A binder to this site has to cover nonpolar side chains, among them methionines, alanines and a proline, while accommodating the threonine hydroxyls, exposed loop backbone and charged groups around them. The target is a putative Se/S carrier protein-like domain-containing protein from Bacillota, possibly a single domain of it, and the binder is an antibody Fv. All structures and binding effects described here are computed, not measured.

Target sequence: MREKKLWLIITFHTTTAAMAMEAMCAAKNLPGRLIPVPREITAGCGMSWRAPVESREKLVSAAAEAGIAVDGTYELML

Starting Fv: VH: QVQLQQSGPRLVRPSQTLSLTCAISGDSVSYKYAFDSWIRQSPSRGLEWLGRTFYLSEWYNDYAVSVKSRITVNPDTSRNQFTLQLNSVTPEDTALYYCARIVYILGPDGGTAEHYWGQGTLVTVSS VL: QSALTQPASVSGSPGQSITISCTGTSSDVRYLDNANWYQQHPDKAPKVLLYEVTNRPSGVSSRFSGSKSGNTASLTISGLQAEDQADYHCSSRTDRRYFVFGGGTKLTVL

The predicted pose of the binder on its target:
Amino acid sequence: MREKKLWLIITFHTTTAAMAMEAMCAAKNLPGRLIPVPREITAGCGMSWRAPVESREKLVSAAAEAGIAVDGTYELML
Amino acid sequence: QVQLQQSGPRLVRPSQTLSLTCAISGDSVSYKYAFDSWIRQSPSRGLEWLGRTFYLSEWYNDYAVSVKSRITVNPDTSRNQFTLQLNSVTPEDTALYYCARIVYILGPDGGTAEHYWGQGTLVTVSS
Amino acid sequence: QSALTQPASVSGSPGQSITISCTGTSSDVRYLDNANWYQQHPDKAPKVLLYEVTNRPSGVSSRFSGSKSGNTASLTISGLQAEDQADYHCSSRTDRRYFVFGGGTKLTVL
Repeated sequence: MREKKLWLIITFHTTTAAMAMEAMCAAKNLPGRLIPVPREITAGCGMSWRAPVESREKLVSAAAEAGIAVDGTYELML
Repeated sequence: QVQLQQSGPRLVRPSQTLSLTCAISGDSVSYKYAFDSWIRQSPSRGLEWLGRTFYLSEWYNDYAVSVKSRITVNPDTSRNQFTLQLNSVTPEDTALYYCARIVYILGPDGGTAEHYWGQGTLVTVSS
Repeated sequence: QSALTQPASVSGSPGQSITISCTGTSSDVRYLDNANWYQQHPDKAPKVLLYEVTNRPSGVSSRFSGSKSGNTASLTISGLQAEDQADYHCSSRTDRRYFVFGGGTKLTVL
């Protein structure tokens, strides 16, 4: 049984915005990966970016700089 | 030229399991950003999304609340297909069943999506 | 009851524009940023006209356009043609990662 860990979850309004986030993170070697939005989150599109919580500022800043519209950010035990 | 071809029985008795298959040609069931769903249509309820399967570094499923306790949607990478299993059917499950695939593509001019539907399978649940 | 409300029917004459609405009726569908529109002719599978409110897949005429305001998404068909006579469905993601369809709208071209 895998023990839960605290993760940063970034949500997006559209699937294409979530894909843009993945492409931007790959290009800039930023942490995280796409996952389907956790069932605990009731907002945003059905895709989210999961990353270490310590990367929040870096990721949010990079998304804003790239013009990627973020819906919200959450910290969840997954 | 992606095509979806459905197969499965057209008559299922109450309490049994409805099983349908959707074979994919021209694309892989495990392509990233591809989402494979089952949708049904009846005169009384219209279109109902039932569930999907998709791959993002690992396999995921989402199921409609109304059928969550009875449904399984599974990929089969060796046969390049995905299946619907709906347990404990009643006459209320009589419907025209579709498989559908959406593939999101990110290009230099922004993102696009391609949509594909199977031909439909009319399933009657009756004793 | 569908969480998305569409008019049961609309009609128009060739060459005119018509608009079909799709309104979220519960808190579960307050994110119409991912509204999709489908056209369905009799005895055929639905065909996607628009996804994520405004985006047309390749091969869909620019006569079909989409918008949203609040929790209402709209499909507009300009230059109405006889072939546009069909059922039109909207769908949206819910807050819980699943999708719902509206009840459908029958378009009659007079």

Residues are numbered sequentially along each chain, not by an antibody convention. Binder residues are marked heavy-chain or light-chain. Each mutant is built on and compared with the running best, initially the starting Fv, and its edits are carried forward only if it ranks better.

What does heavy-chain E58F do in CDR-H2?

Result: Predicted affinity is about unchanged. The glutamate forms a salt bridge with target R33, whereas the phenylalanine rests against that arginine, and heavy-chain Y60 loses its hydrogen bond to it. Aromatic rings often pair well with arginine, so the new contact may make up for the polar ones.

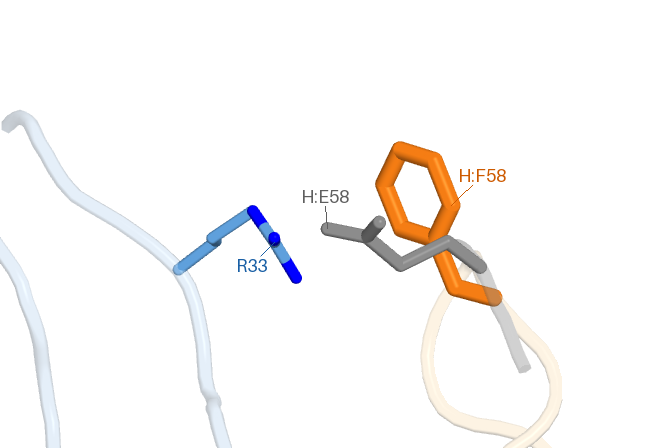
Heavy-chain E58F beside target R33, with the old side chain in gray, the new one in orange and the target in blue. In every panel, a dashed line is a polar contact in that particular model; a bond that most other predictions lack is treated as absent in the text.

How does heavy-chain L56E + light-chain Y31P fare?

Result: This mutant ranks about the same. In CDR-H2, glutamate keeps the leucine's backbone hydrogen bond to target R33 and its contact with L34, but leaves I35 and M47. In CDR-L1, proline gives up the tyrosine's contact with target A43. New packing of heavy-chain F35 against target M19 and light-chain E52 against target T16 may compensate.

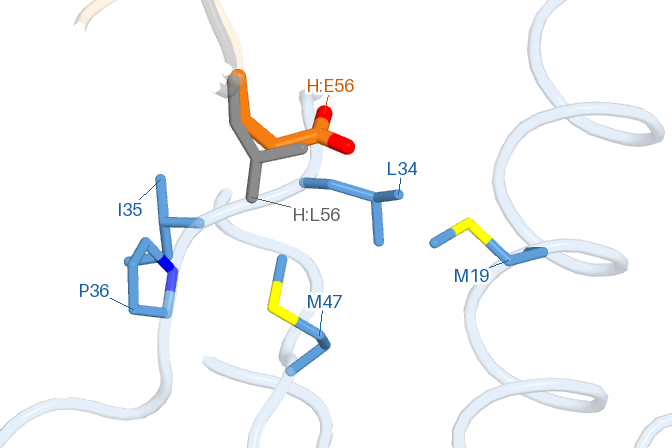
Heavy-chain L56E with target M19, L34, I35, P36 and M47.

What happens when heavy-chain E58D shortens the acidic side chain?

Result: There is no clear predicted gain or loss. Aspartate keeps the charge but not the salt bridge to target R33, and the backbone hydrogen bond between heavy-chain L56 and that arginine also goes. Together with the phenylalanine mutant, this suggests that the bridge adds little.

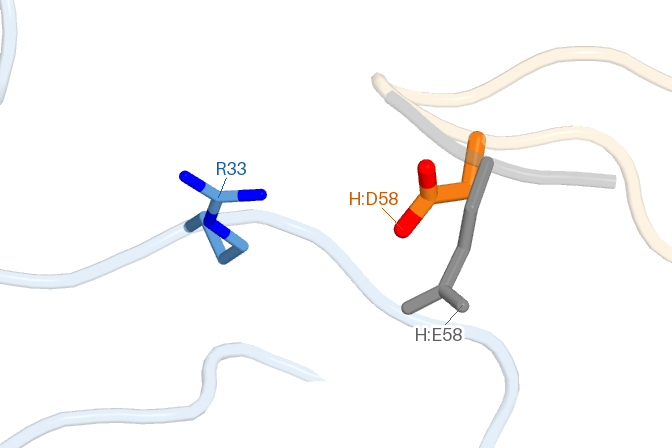
Heavy-chain E58D with target R33.

What is the effect of heavy-chain Y104T in CDR-H3?

Result: The predicted effect is negative. Tyrosine lies across T15, T16 and M19 on the target helix, while threonine reaches only T15 and M19. The smaller side chain probably covers the helix less well, and a new hydrogen bond from light-chain R93 to the backbone of target A43 does not make up the difference.

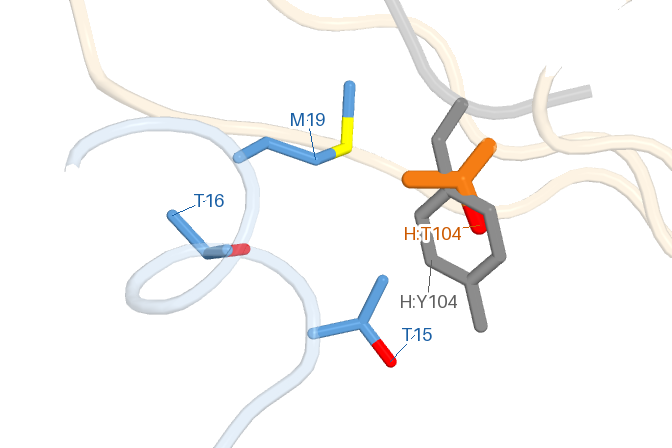
Heavy-chain Y104T with target T15, T16 and M19.

How does light-chain E52H in CDR-L2 compare?

Result: It is predicted to bind about equally well. Glutamate sits against target T14 and hydrogen bonds to T16 and to the backbone of T15 and T16, whereas histidine only grazes T15. Heavy-chain L106 gains contact with target A20, and heavy-chain Y60 loses its hydrogen bond to target R33. The contacts do not explain why these losses cost so little.

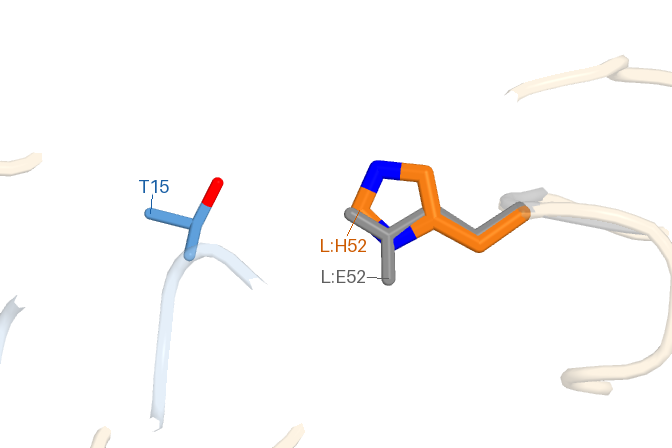
Light-chain E52H near target T15, with the old binder laid onto the new pose.

What follows from heavy-chain G111I in CDR-H3?

Result: Predicted affinity increases, and this mutant becomes the running best. Glycine hardly reaches target T16, but isoleucine settles against T16, M19 and A20. Its branched hydrocarbon probably fills vacant space over the helix and shields nonpolar surface from water. That apparently outweighs the contacts lost between heavy-chain L106 and target M19 and between light-chain Y31 and target A43.

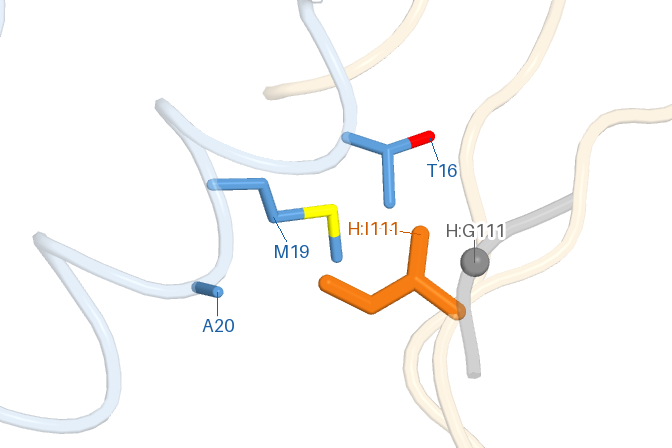
Heavy-chain G111I with target T16, M19 and A20.

What does the larger ring of heavy-chain F54W do in CDR-H2?

Result: The predicted effect is neutral. Phenylalanine contacts target P36, and tryptophan extends to M47 as well, as does heavy-chain Y33. Losses elsewhere may cancel any benefit: the salt bridge from heavy-chain E58 to target R33, a hydrogen bond from light-chain R93 to the target C45 backbone, and the packing of light-chain R97 against target P36.

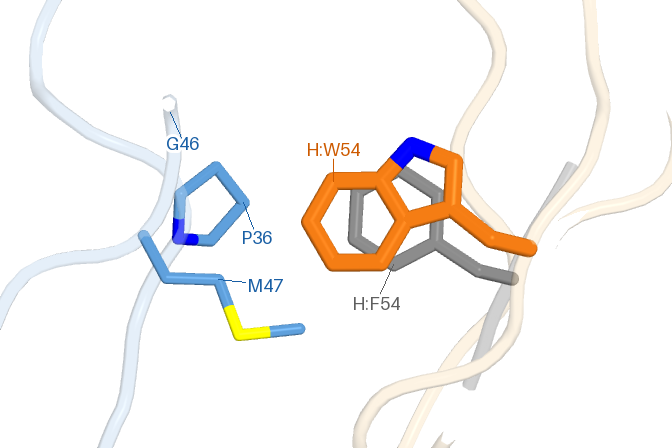
Heavy-chain F54W with target P36, G46 and M47.

What does heavy-chain F54Y do at the same position?

Result: It brings a predicted gain and joins heavy-chain G111I in the running best. Tyrosine spans target P36 and M47, but so does tryptophan, so that reach alone is not the explanation. Tyrosine may fit with less disturbance to its neighbours. The losses seen with tryptophan are absent, heavy-chain F35 and Y104 gain contact with target M19 and T16 respectively, and light-chain N34 forms a hydrogen bond to the target H13 backbone.

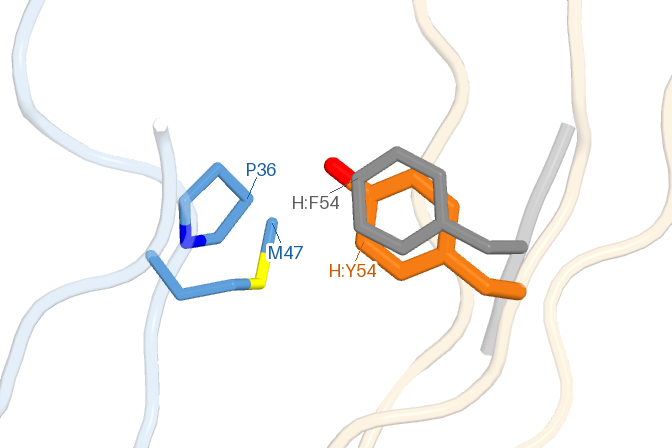
Heavy-chain F54Y with target P36 and M47.

How does light-chain Y98S in CDR-L3 fare?

Result: Predicted affinity holds about level, so the tyrosine stays. Neither side chain makes lasting contact with the target, which probably explains why the ring is dispensable.

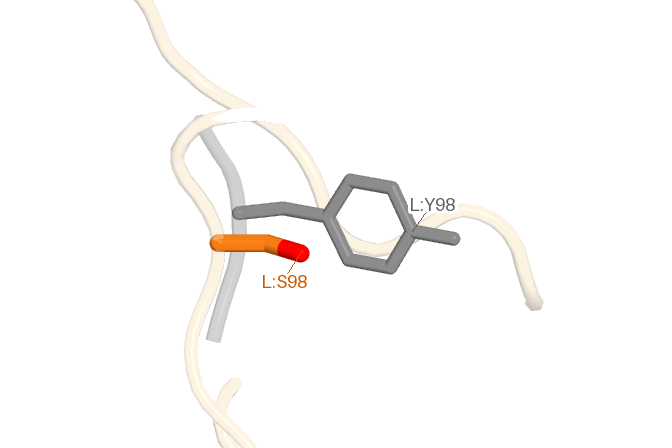
Light-chain Y98S, with no target residue close enough to be drawn.

What happens with heavy-chain Y54V + L56V in CDR-H2?

Result: This mutant is predicted to bind far worse. Heavy-chain V54 loses the tyrosine's hold on target P36 and M47. Heavy-chain V56 keeps target L34, trades I35 for M47 and lacks the backbone hydrogen bond to R33. Target R39 gains a salt bridge with heavy-chain D62 but also meets the like-charged light-chain R97. The valines are probably too short to cover the target strands, although their separate shares of the loss are unknown.

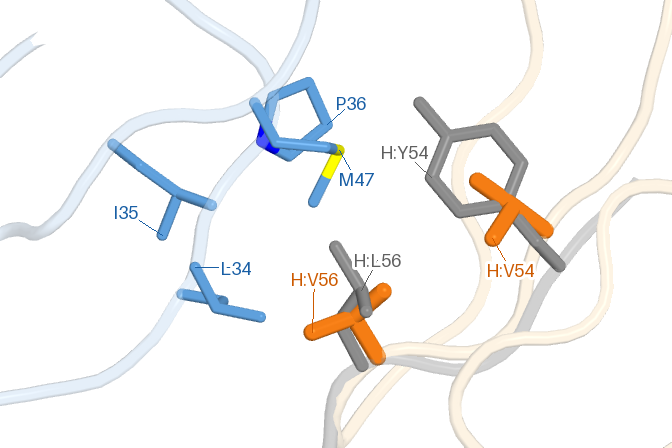
Heavy-chain Y54V + L56V with target L34, I35, P36 and M47.

What is the effect of heavy-chain R52E + Y60V in the same loop?

Result: The ranking is essentially unmoved. The arginine only brushes target M47, and the glutamate has no stable partner on the target. Valine keeps the tyrosine's contact with target P36 but not its hydrogen bond to R33, which also loses its bonds to heavy-chain L56 and E58. Either these polar links matter little, or new packing, including heavy-chain L56 against target M47, offsets them.

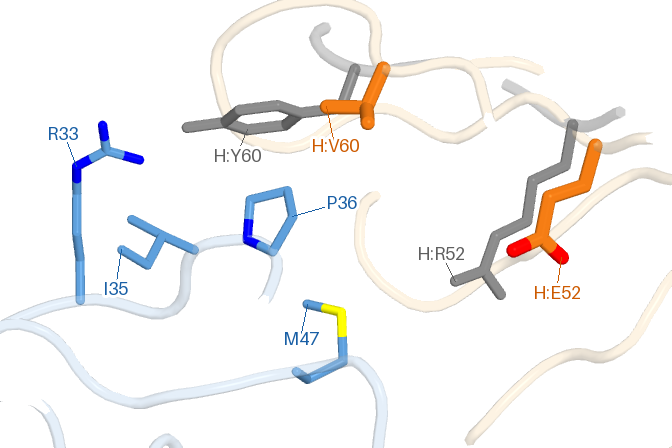
Heavy-chain R52E + Y60V with target R33, I35, P36 and M47.

How does light-chain N34L in CDR-L1 compare?

Result: Predicted binding is much the same. Asparagine hydrogen bonds to the target H13 backbone and touches C45. Leucine keeps the C45 contact and exchanges the bond for packing against target T14, apparently an even trade.

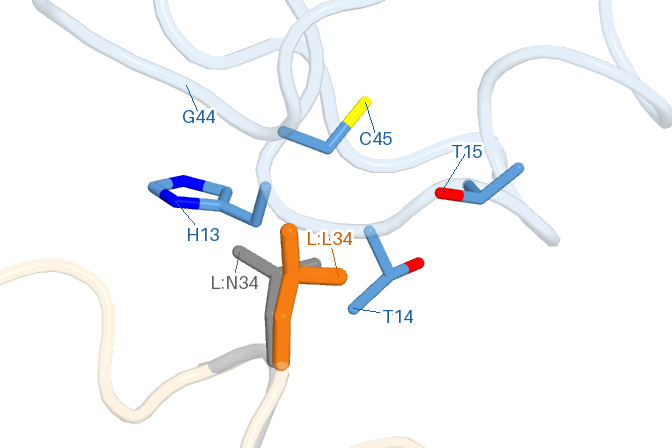
Light-chain N34L with target H13, T14, T15, G44 and C45.

What does heavy-chain L106V do in CDR-H3?

Result: It ranks alongside the running best. Leucine only skims target A23, while valine sits more snugly against it. Closer contact with an alanine methyl group may bury too little surface to matter.

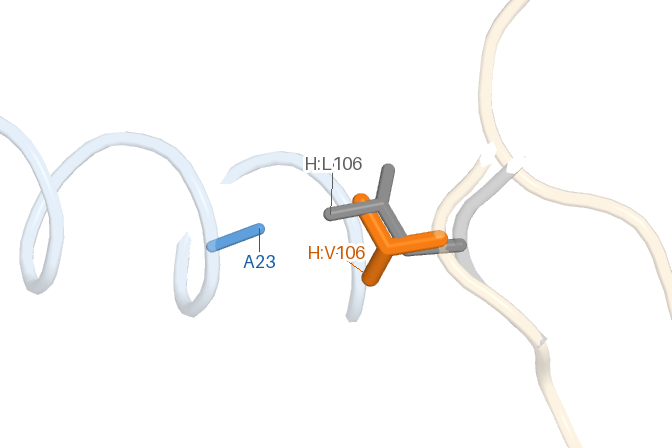
Heavy-chain L106V with target A23.

What follows from light-chain D33Q in CDR-L1?

Result: Predicted affinity scarcely changes. Both side chains lie against target H13 and hydrogen bond to it, so the negative charge seems unnecessary. Heavy-chain L106 gains contact with target A23, and light-chain R93 bonds to the target A43 backbone, without evident benefit.

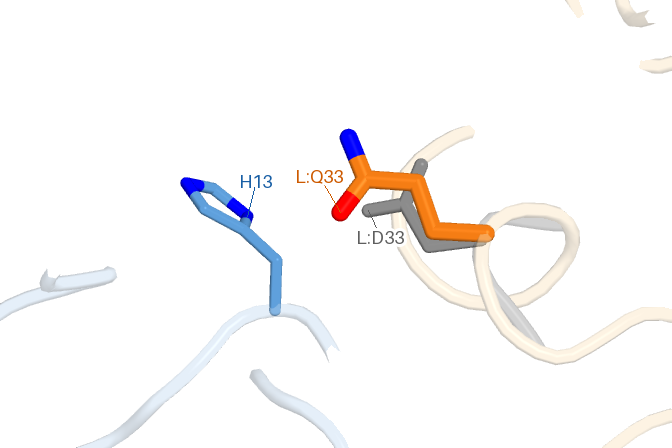
Light-chain D33Q with target H13.

How does light-chain R96P + Y98S in CDR-L3 fare?

Result: The predicted effect is positive, and both edits enter the running best. The arginine has no lasting target contact, whereas proline nestles against target V37, T42 and A43, and its backbone hydrogen bonds to that of G46. The serine stays clear of the target. Light-chain R30 gains contact with target H13, A43 and D71, while heavy-chain Y104 leaves target T16 and light-chain N34 leaves target C45. Since light-chain Y98S alone is neutral on the same background, proline is the likely source of the gain, though the edits could cooperate. Its rigid, nonpolar ring may hold CDR-L3 in a shape that fits the target loop.

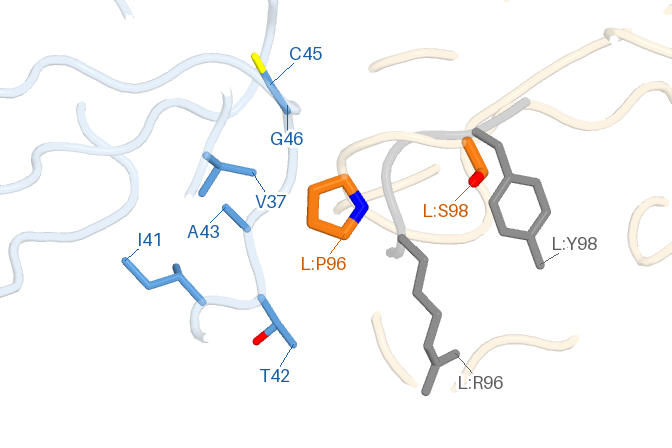
Light-chain R96P + Y98S with target V37, I41, T42, A43, C45 and G46, the old binder laid onto the new pose.

What happens with heavy-chain I111L + light-chain Y51K?

Result: There is a large predicted loss. Isoleucine covers target T16, M19 and A20, but leucine retains only M19. In the light-chain framework, tyrosine lightly touches target T16, and lysine makes no stable contact. Leucine's different branching may fit the helix poorly, but neither edit is tested alone, so the lost ring or added charge could also be responsible.

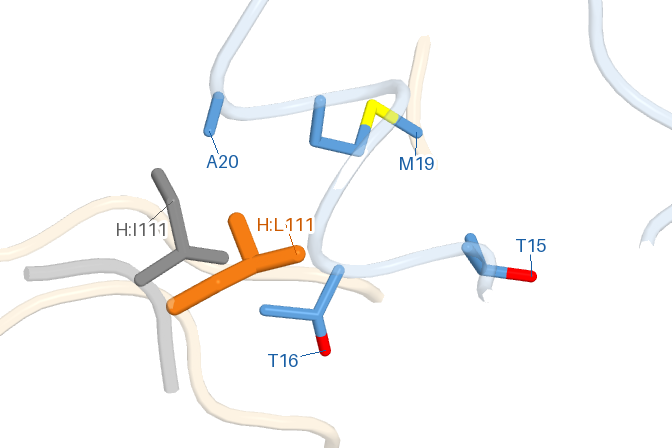
Heavy-chain I111L with target T15, T16, M19 and A20.

What is the effect of heavy-chain F35R + light-chain N34S?

Result: Predicted affinity decreases. In CDR-H1, phenylalanine sits among target T15, M19 and M47, while arginine makes only glancing contact with the methionines. In CDR-L1, serine lacks the asparagine's hydrogen bonds to the backbone of target H13 and G44. A charge in a nonpolar patch and a shortened polar side chain could both contribute, even though heavy-chain Y104 regains target T16.

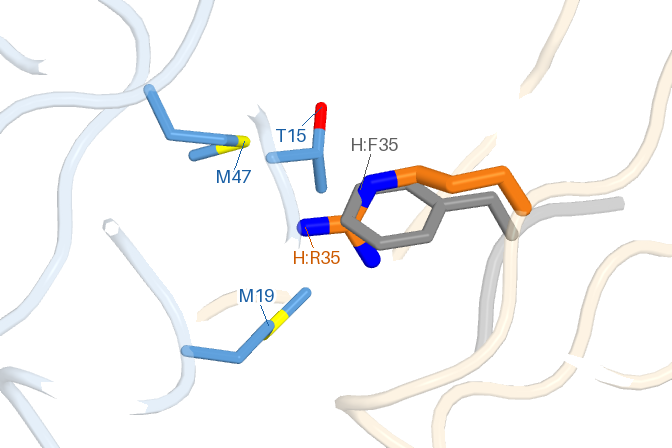
Heavy-chain F35R with target T15, M19 and M47.

How does heavy-chain I102V in CDR-H3 compare?

Result: It ranks about the same. Neither residue steadily contacts the target, so trimming a methyl group plausibly changes little. Heavy-chain K68 comes near the like-charged target R39 with no apparent penalty.

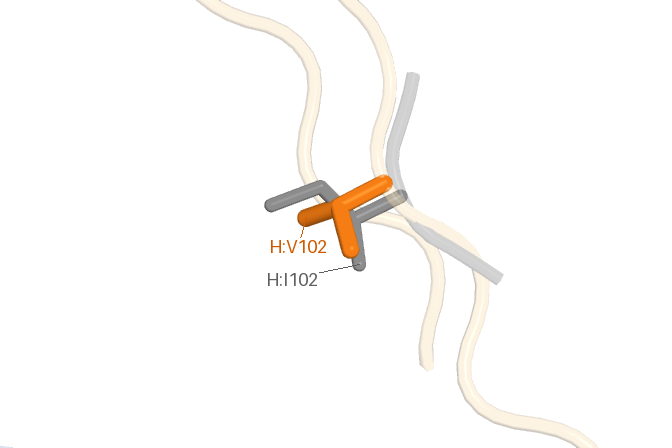
Heavy-chain I102V, with no target residue near enough to be drawn.

The overall best carries heavy-chain F54Y + G111I and light-chain R96P + Y98S. It is predicted to bind far better than the starting Fv, and its interface is modelled with confidence.

Final Fv: VH: QVQLQQSGPRLVRPSQTLSLTCAISGDSVSYKYAFDSWIRQSPSRGLEWLGRTYYLSEWYNDYAVSVKSRITVNPDTSRNQFTLQLNSVTPEDTALYYCARIVYILGPDGITAEHYWGQGTLVTVSS VL: QSALTQPASVSGSPGQSITISCTGTSSDVRYLDNANWYQQHPDKAPKVLLYEVTNRPSGVSSRFSGSKSGNTASLTISGLQAEDQADYHCSSRTDPRSFVFGGGTKLTVL

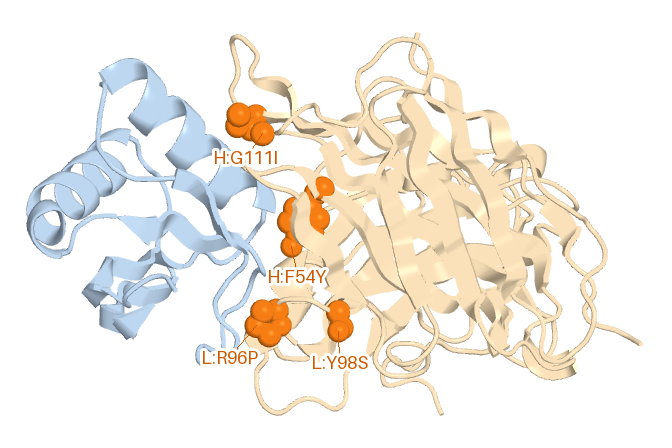
The whole final complex, with the target in pale blue, the binder in pale orange and the side chains that differ from the start as orange spheres.

The predictions favor well-fitted nonpolar coverage of this target. Over the target helix at T15, T16, M19 and A20, they favor isoleucine at heavy-chain 111 and tyrosine at heavy-chain 104, with heavy-chain F35 spanning target M19 and M47. On the target strands, tyrosine at heavy-chain 54 suits P36 and M47 better than phenylalanine or tryptophan does, with heavy-chain L56 alongside. Against the target loop from V37 to G46, they favor proline at light-chain 96, tested together with serine at light-chain 98.

Polar contacts are more negotiable: those to target R33, and those from light-chain D33, N34 and E52, can be altered in separate mutants at little predicted cost. The predictions argue against shrinking heavy-chain Y104 to threonine, and against the pairs heavy-chain Y54V + L56V, heavy-chain I111L + light-chain Y51K, and heavy-chain F35R + light-chain N34S, each of which thins the packing over the target's helix or strands.